Fitting a helical minibinder to a legume KH domain

The chemical problem at this site is to cover greasy and aromatic side chains while accommodating the charged and polar groups among them. The target is the ATP-dependent RNA helicase PRP5/DDX46/KHDC4 KH domain-containing protein from the 50 kb inversion clade, possibly just one domain of it. All structures and outcomes here are computed, and none has been checked by experiment.

Target sequence: MGEHYEGELEINDFPLNARWKVTHKETLGPISEWTGAAITTRGQFFPSGKVPGPGDRKLYLFIQGPTEQSVNRAKAELKRVLEDITNPN

Starting binder, 68 residues: SPEDAEFIRLLYLFAKFLNDDASREEYDELISLLERIQQRNQNEHDDEALDRLLDRIMDTIIAKEARQ

Predicted starting complex, target first:
């Protein structure tokens, strides 16, 4: 039995373009590679005013890594991508 | 197959969106299908052609919304 560190990052309420970009393999692959964390998309999108039914969750990124630092680095990078798309300078 | 039926539904909803004929609920379904099919392809199939098609559909949706 291996030990894994886990993290989650909710993305349901970001704009469509941000959600699409951050869940794309061309975004996730490089982040996964340099952080050592595995990142998968889970849950499903719920528009504003809709709530998940029993057993359902709003869209989120599930992050697993060999160390807490690996997970924290991936989470930070994903947040930065979302912020860059949502609030470009 | 269930996956084929899903893809046919996606194309139907996309056509309605392009013709300004999609209801709010149909638009939400279109987006949910795109996200679900992308997730499944990336996790299970790794079909590059399908990924590119989904990207083109999404880019079209985003561009159309930005012009309104």
């Amino acid at each position: 039995m291996g030990e894994h560190y886990e993290g989650e990052l909710e993305i349901n309420d970001f704009p469509l373009n941000a959600r699409w970009k951050v869940t794309h393999k061309e975004t996730l692959g490089p982040i996964s590679e340099w952080t050592g964390a595995a990142i998968t998309t889970r849950g499903q999108f719920f528009p504003s005013g809709k709530v998940p039914g029993p057993g359902d969750r709003k869209l989120y990124l599930f992050i697993q890594g060999p160390t807490e630092q690996s997970v924290n680095r991936a989470k930070a990078e994903l947040k930065r991508v979302l912020e860059d798309i949502t609030n470009p300078n | 197959s269930p996956e084929d039926a899903e893809f046919i539904r996606l194309l139907y909803l996309f056509a309605k969106f392009l013709n300004d004929d999609a209801s709010r609920e149909e638009y939400d379904e279109l987006i949910s299908l795109l996200e679900r099919i992308q997730q499944r392809n990336q996790n299970e199939h790794d079909d590059e052609a399908l990924d590119r098609l989904l990207d083109r559909i999404m880019d079209t949706i985003i561009a159309k919304e930005a012009r309104q």

The target presents helical residues Leu16, Asn17, Arg19, Trp20, Thr23 and Lys25, strand residue Thr41, and loop residues including His24, Phe45, Pro47 and Leu59. The binder meets them mainly with its second and third helices. Each round makes its swaps in the running best binder and is compared with it.

Round 1. Leu34 to Val, in the binder's second helix, ranks worse. Both side chains rest on target Trp20, but binder Glu35 loses its contact with that ring, and binder Gln42 loses contacts with target His24 and Lys25. The shorter side chain may seat the helix less well, so Leu34 stays.

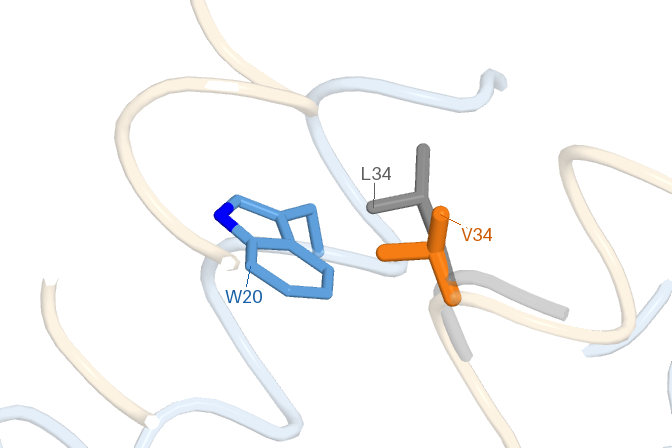
Leu34 to Val beside target Trp20, with the old side chain gray, the new one orange and target residues blue. Dashes in these pictures mark polar contacts in a single prediction; some don't hold up in repeat predictions, and the text doesn't count them.

Round 2. With Glu35 to Phe, one position along, the modelled interface improves. Glutamate forms a salt bridge with target Arg19 and touches Trp20, whereas phenylalanine lies against target Leu16, Arg19, Trp20 and Leu59. Covering this largely nonpolar patch appears to be worth more than the charge pair. Phe35 enters the running best.

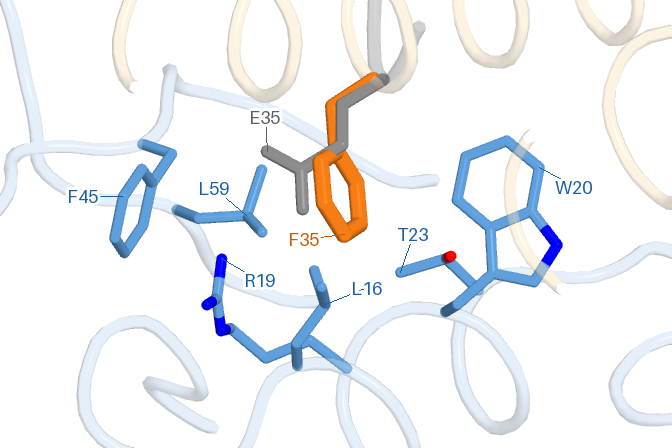
Glu35 to Phe among target Leu16, Arg19, Trp20, Thr23, Phe45 and Leu59.

Round 3. Leu34 to Asp together with Glu65 to Gln is predicted to be very damaging. No reliable bound arrangement emerges. Leucine had packed on target Trp20, while Glu65, in the third helix, only grazed target Leu16. A charge against the tryptophan is the likelier culprit, though the swaps are not separated.

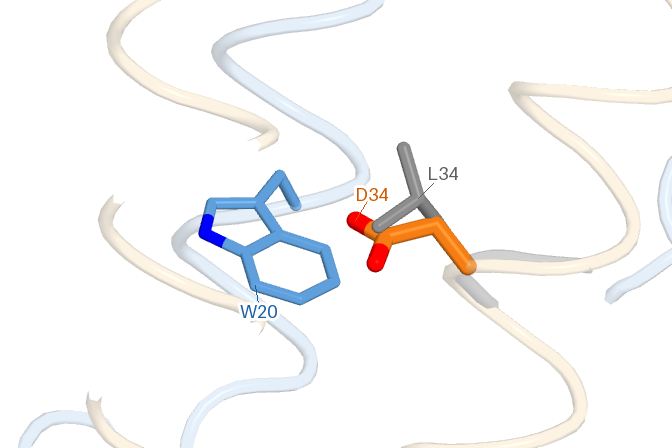
Leu34 to Asp beside target Trp20.

Round 4. Ile31 to Leu with Leu34 to Asn ranks far worse, and the binder's placement is again uncertain. The original residues cover target Leu16 and Trp20, respectively. A polar residue at 34 is the common thread with round 3, but the reshaped side chain at 31 may also contribute.

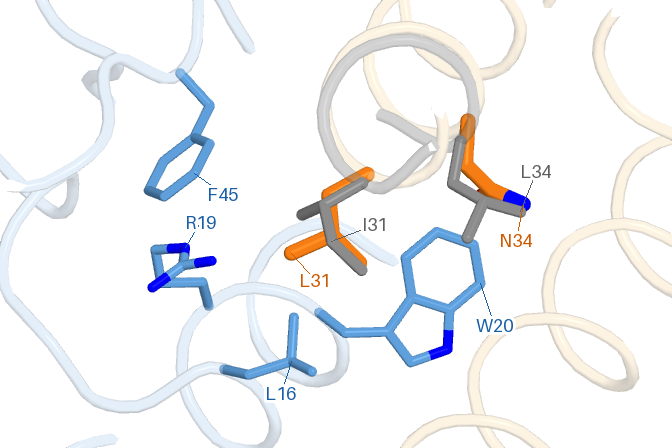
Ile31 to Leu and Leu34 to Asn near target Leu16, Arg19, Trp20 and Phe45.

Round 5. Gln38 to Arg, in the second helix, is expected to help. Glutamine packs on target Trp20 and Thr23 and hydrogen bonds to the latter. Arginine keeps that bond and the ring contact, adds a hydrogen bond to the Trp20 backbone, and reaches target His24. Its length and donor groups seem to outweigh contacts lost by binder Gln39 and Gln42. Arg38 is carried forward.

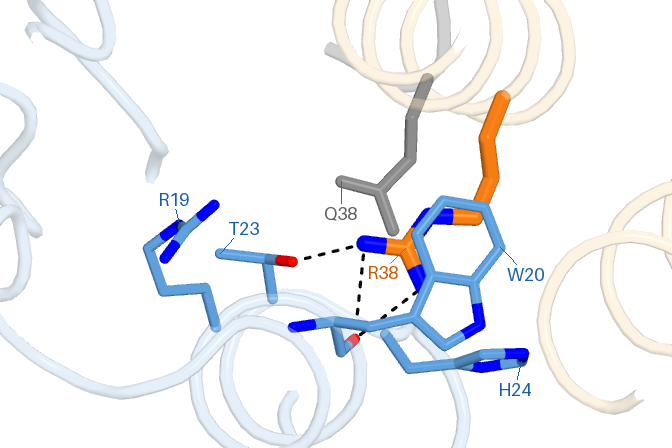
Gln38 to Arg with target Arg19, Trp20, Thr23 and His24.

Round 6. Arg24 to Lys, also in the second helix, leaves the ranking essentially unchanged. Arginine has no consistent contact, and lysine merely brushes target Pro47, as fits a peripheral position. The running best keeps Arg24.

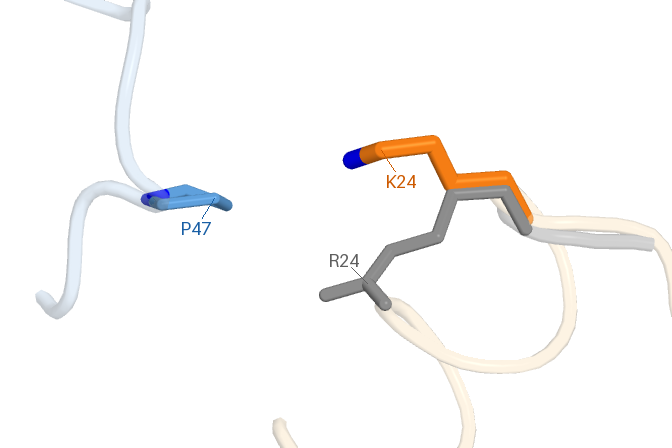
Binder Arg24 to Lys near target Pro47.

Round 7. On swapping Phe35 to Tyr, the modelled interface deteriorates sharply. Tyrosine hydrogen bonds to target Arg19 and the Trp20 backbone and touches Phe45 and Leu59, but gives up phenylalanine's packing on Leu16. The hydroxyl may be costly to bury or may displace the ring; the contacts alone do not explain so large a drop. Phe35 stays.

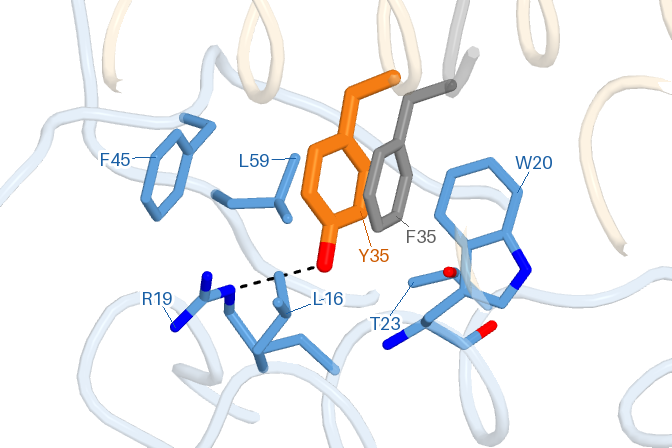
Phe35 to Tyr among target Leu16, Arg19, Trp20, Thr23, Phe45 and Leu59.

Round 8. Arg38 to Gln combined with Met58 to Phe ranks much worse. Position 38 loses its bond to the target's Trp20 backbone and its contact with His24. In the third helix, phenylalanine adds target Asn17 to methionine's contacts with Leu16 and Trp20. Undoing round 5 probably costs something, and the stiffer ring may too.

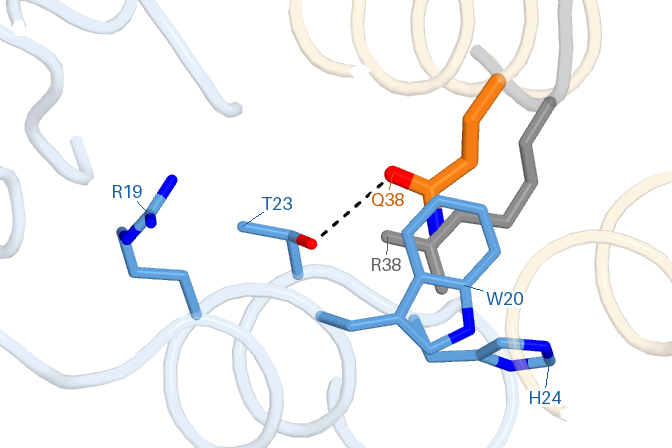
Arg38 to Gln with target Arg19, Trp20, Thr23 and His24.

Round 9. Glu48 to Asp, early in the third helix, is predicted to be tolerated, with no real gain. Aspartate forms a salt bridge with target Lys25 where glutamate had no lasting partner. Water may compete well for such a charge pair. The swap is not kept.

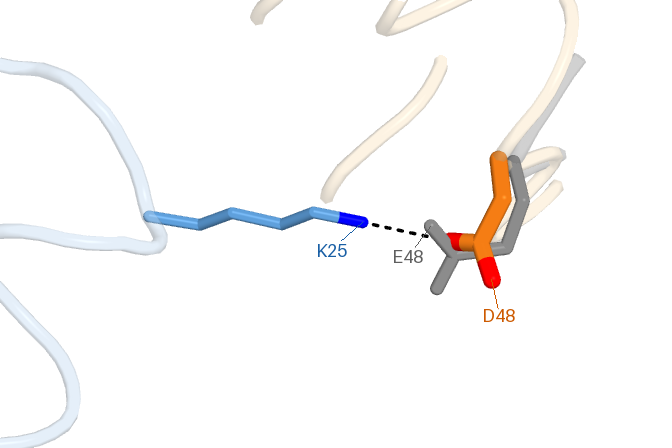
Glu48 to Asp beside target Lys25.

Round 10. Arg38 to Met with Asp55 to Phe is expected to hurt badly. Both new residues pack on target Trp20, but neither can replace the hydrogen bonds from Arg38 to target Thr23 and the Trp20 backbone, or from Asp55, in the third helix, to target Trp20 and His24. This part of the site seems to need polar partners, although the blame cannot be divided.

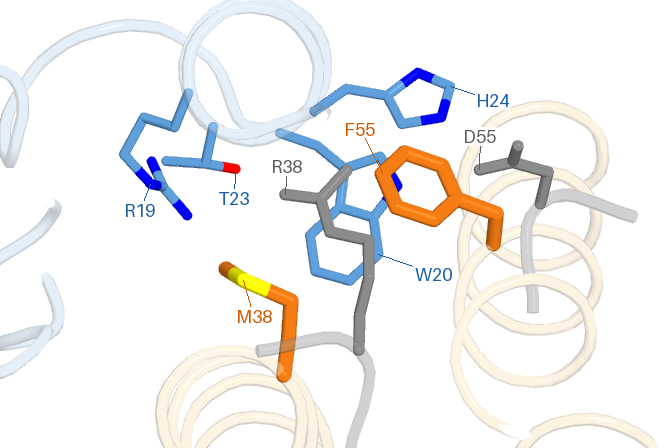
Arg38 to Met and Asp55 to Phe with target Arg19, Trp20, Thr23 and His24.

Round 11. Ser32 to Val with Gln39 to Ile, both in the second helix, is predicted to be advantageous. Valine settles on target Phe45 and Pro47, where serine had no stable contact, and isoleucine firms up glutamine's glancing contact with target Thr41. Binder Ile31 and Phe35 also gain packing on target Phe45. The pair appears to extend the nonpolar face, and both join the running best.

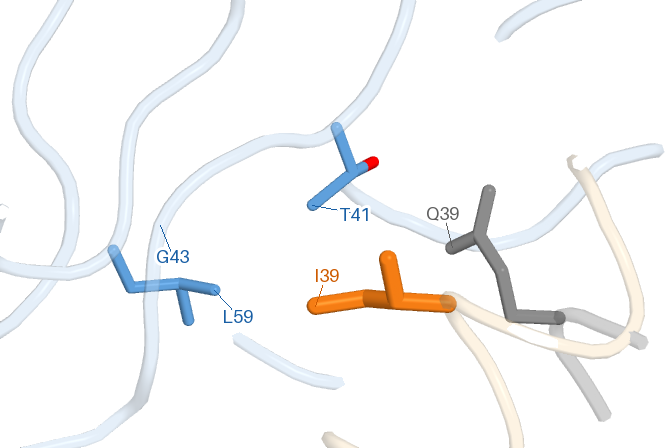
Gln39 to Ile near target Thr41, Gly43 and Leu59.

Round 12. Arg38 to Leu ranks worse. Leucine still lies on target Trp20 but cannot bond to its backbone and no longer touches His24. Binder Leu34 also loses its Trp20 contact. Nonpolar packing alone seems insufficient at 38, so arginine stays.

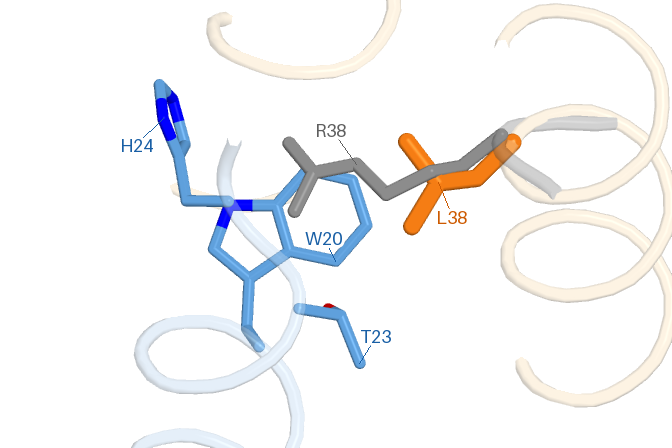
Arg38 to Leu with target Trp20, Thr23 and His24.

Round 13. After Ile61 to Lys, in the third helix, the modelled interface deteriorates greatly. Isoleucine only skims target Leu16, lysine finds no regular partner, and binder Ile62 loses target Asn17. These small changes do not account for the drop; Ile61 may help hold the binder's own helices together, and it is retained.

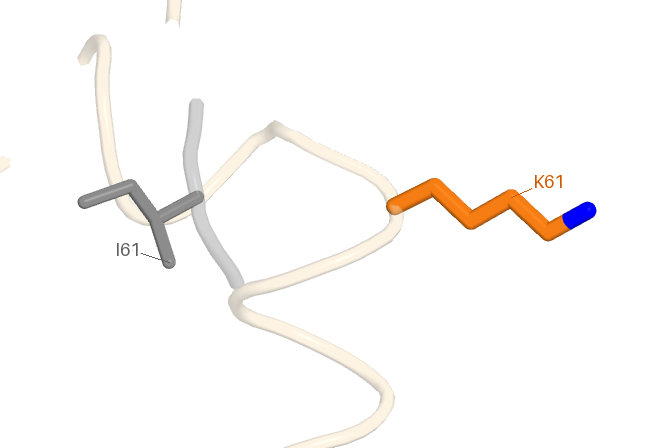
Ile61 to Lys, with the old binder laid onto the new pose and no target residue close enough to draw.

Round 14. Val32 to Trp with Leu34 to Ile ranks about level. Tryptophan trades valine's packing on target Phe45 and Pro47 for a hydrogen bond to target Gln44, while isoleucine stays on target Trp20. Both positions may have some latitude, or the effects may cancel. Neither swap is adopted.

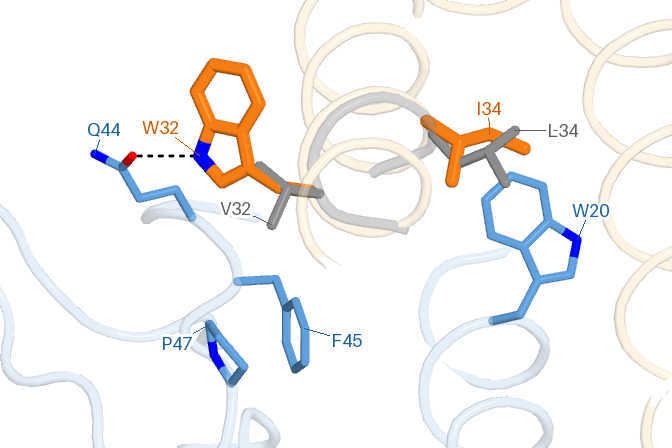
Val32 to Trp and Leu34 to Ile with target Trp20, Gln44, Phe45 and Pro47.

Round 15. Arg38 to His is expected to hurt. Histidine packs on target Trp20 and Thr23 and hydrogen bonds to Thr23, yet misses the Trp20 backbone and His24. Polarity without arginine's reach apparently falls short, and the running best stands.

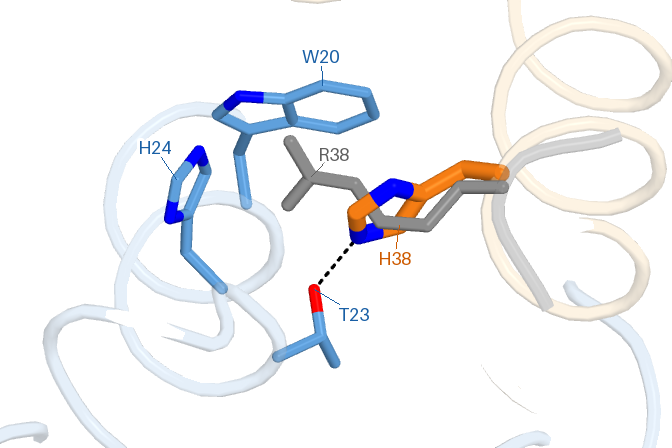
Arg38 to His with target Trp20, Thr23 and His24.

Round 16. Arg38 to Gln with Asp51 to Phe ranks worse. Glutamine retains only the packing on target Trp20. Phenylalanine, in the third helix, rests on target His24, which aspartate scarcely reached. Any benefit from that contact seems too small to offset losing arginine.

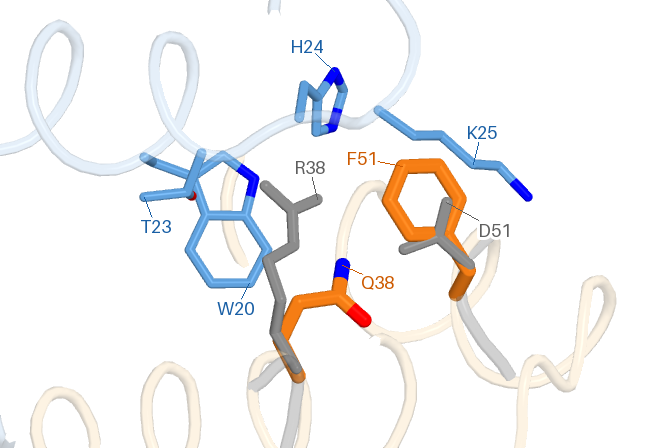
Arg38 to Gln and Asp51 to Phe with target Trp20, Thr23, His24 and Lys25.

Round 17. Ile39 to Gln with Ile62 to Leu is predicted to be damaging. Glutamine replaces packing on target Thr41 with a bond to its backbone, and Leu62, in the third helix, adds target Leu16 to the existing Asn17 contact. Binder Ile31 and Val32 both lose target Phe45, and Val32 also loses Pro47. That loosening may explain the result, but neither swap is isolated.

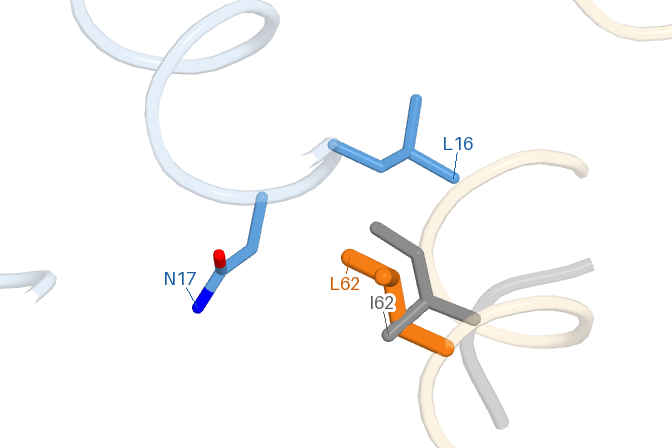
Ile62 to Leu beside target Leu16 and Asn17.

Round 18. Glu65 to Arg makes no appreciable difference to the ranking. Glutamate's faint contact with target Leu16 disappears, and arginine makes no dependable one. Charge seems to matter little at this edge, and Glu65 stays.

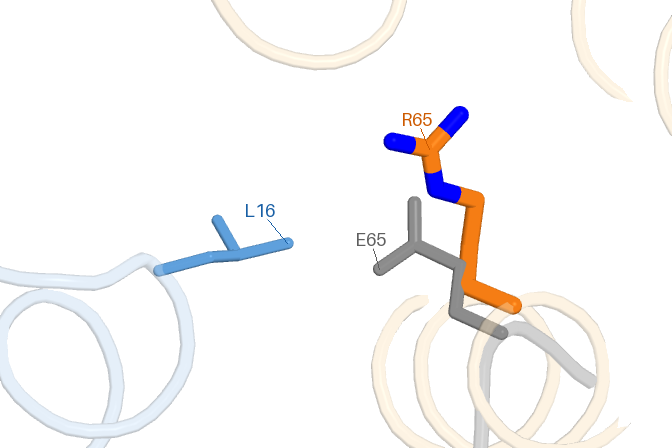
Glu65 to Arg near target Leu16.

The overall best is the design from round 11, carrying Ser32 to Val, Glu35 to Phe, Gln38 to Arg and Gln39 to Ile. It ranks far better than the start, and its interface is predicted with confidence.

Final binder: SPEDAEFIRLLYLFAKFLNDDASREEYDELIVLLFRIRIRNQNEHDDEALDRLLDRIMDTIIAKEARQ

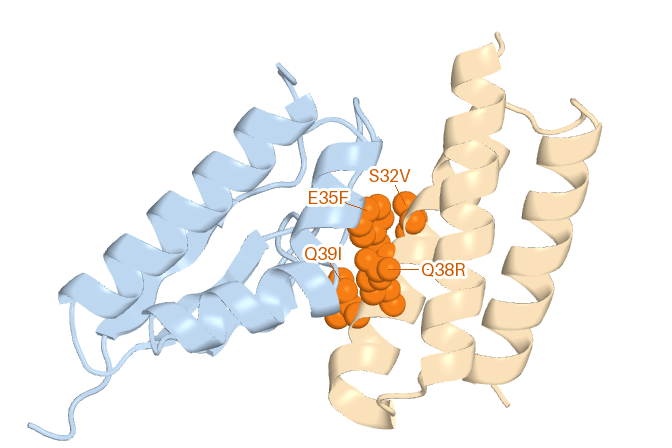
The whole final complex, with the target pale blue, the binder pale orange and side chains that differ from the start as orange spheres.

The predictions favor a binder built around target Trp20, with nonpolar Leu34, Phe35, Leu54 and Met58 against it. Binder position 35 does best with an unsubstituted phenyl ring, which also covers target Leu16, Arg19, Phe45 and Leu59. Aliphatic residues at binder 31, 32 and 39 extend the face over target Phe45, Pro47 and Thr41, while Ile62 meets target Asn17.

On the polar side, the models prefer arginine at binder 38, long enough to bond to the target's Trp20 backbone and touch His24. The best design also keeps Asp55 hydrogen bonded to target Trp20 and His24, while an extra salt bridge to target Lys25 brings no evident gain. The predictions argue against shortening or polarizing binder 34, adding a hydroxyl at 35, replacing Arg38, or putting lysine at 61, even where the swap makes new contacts.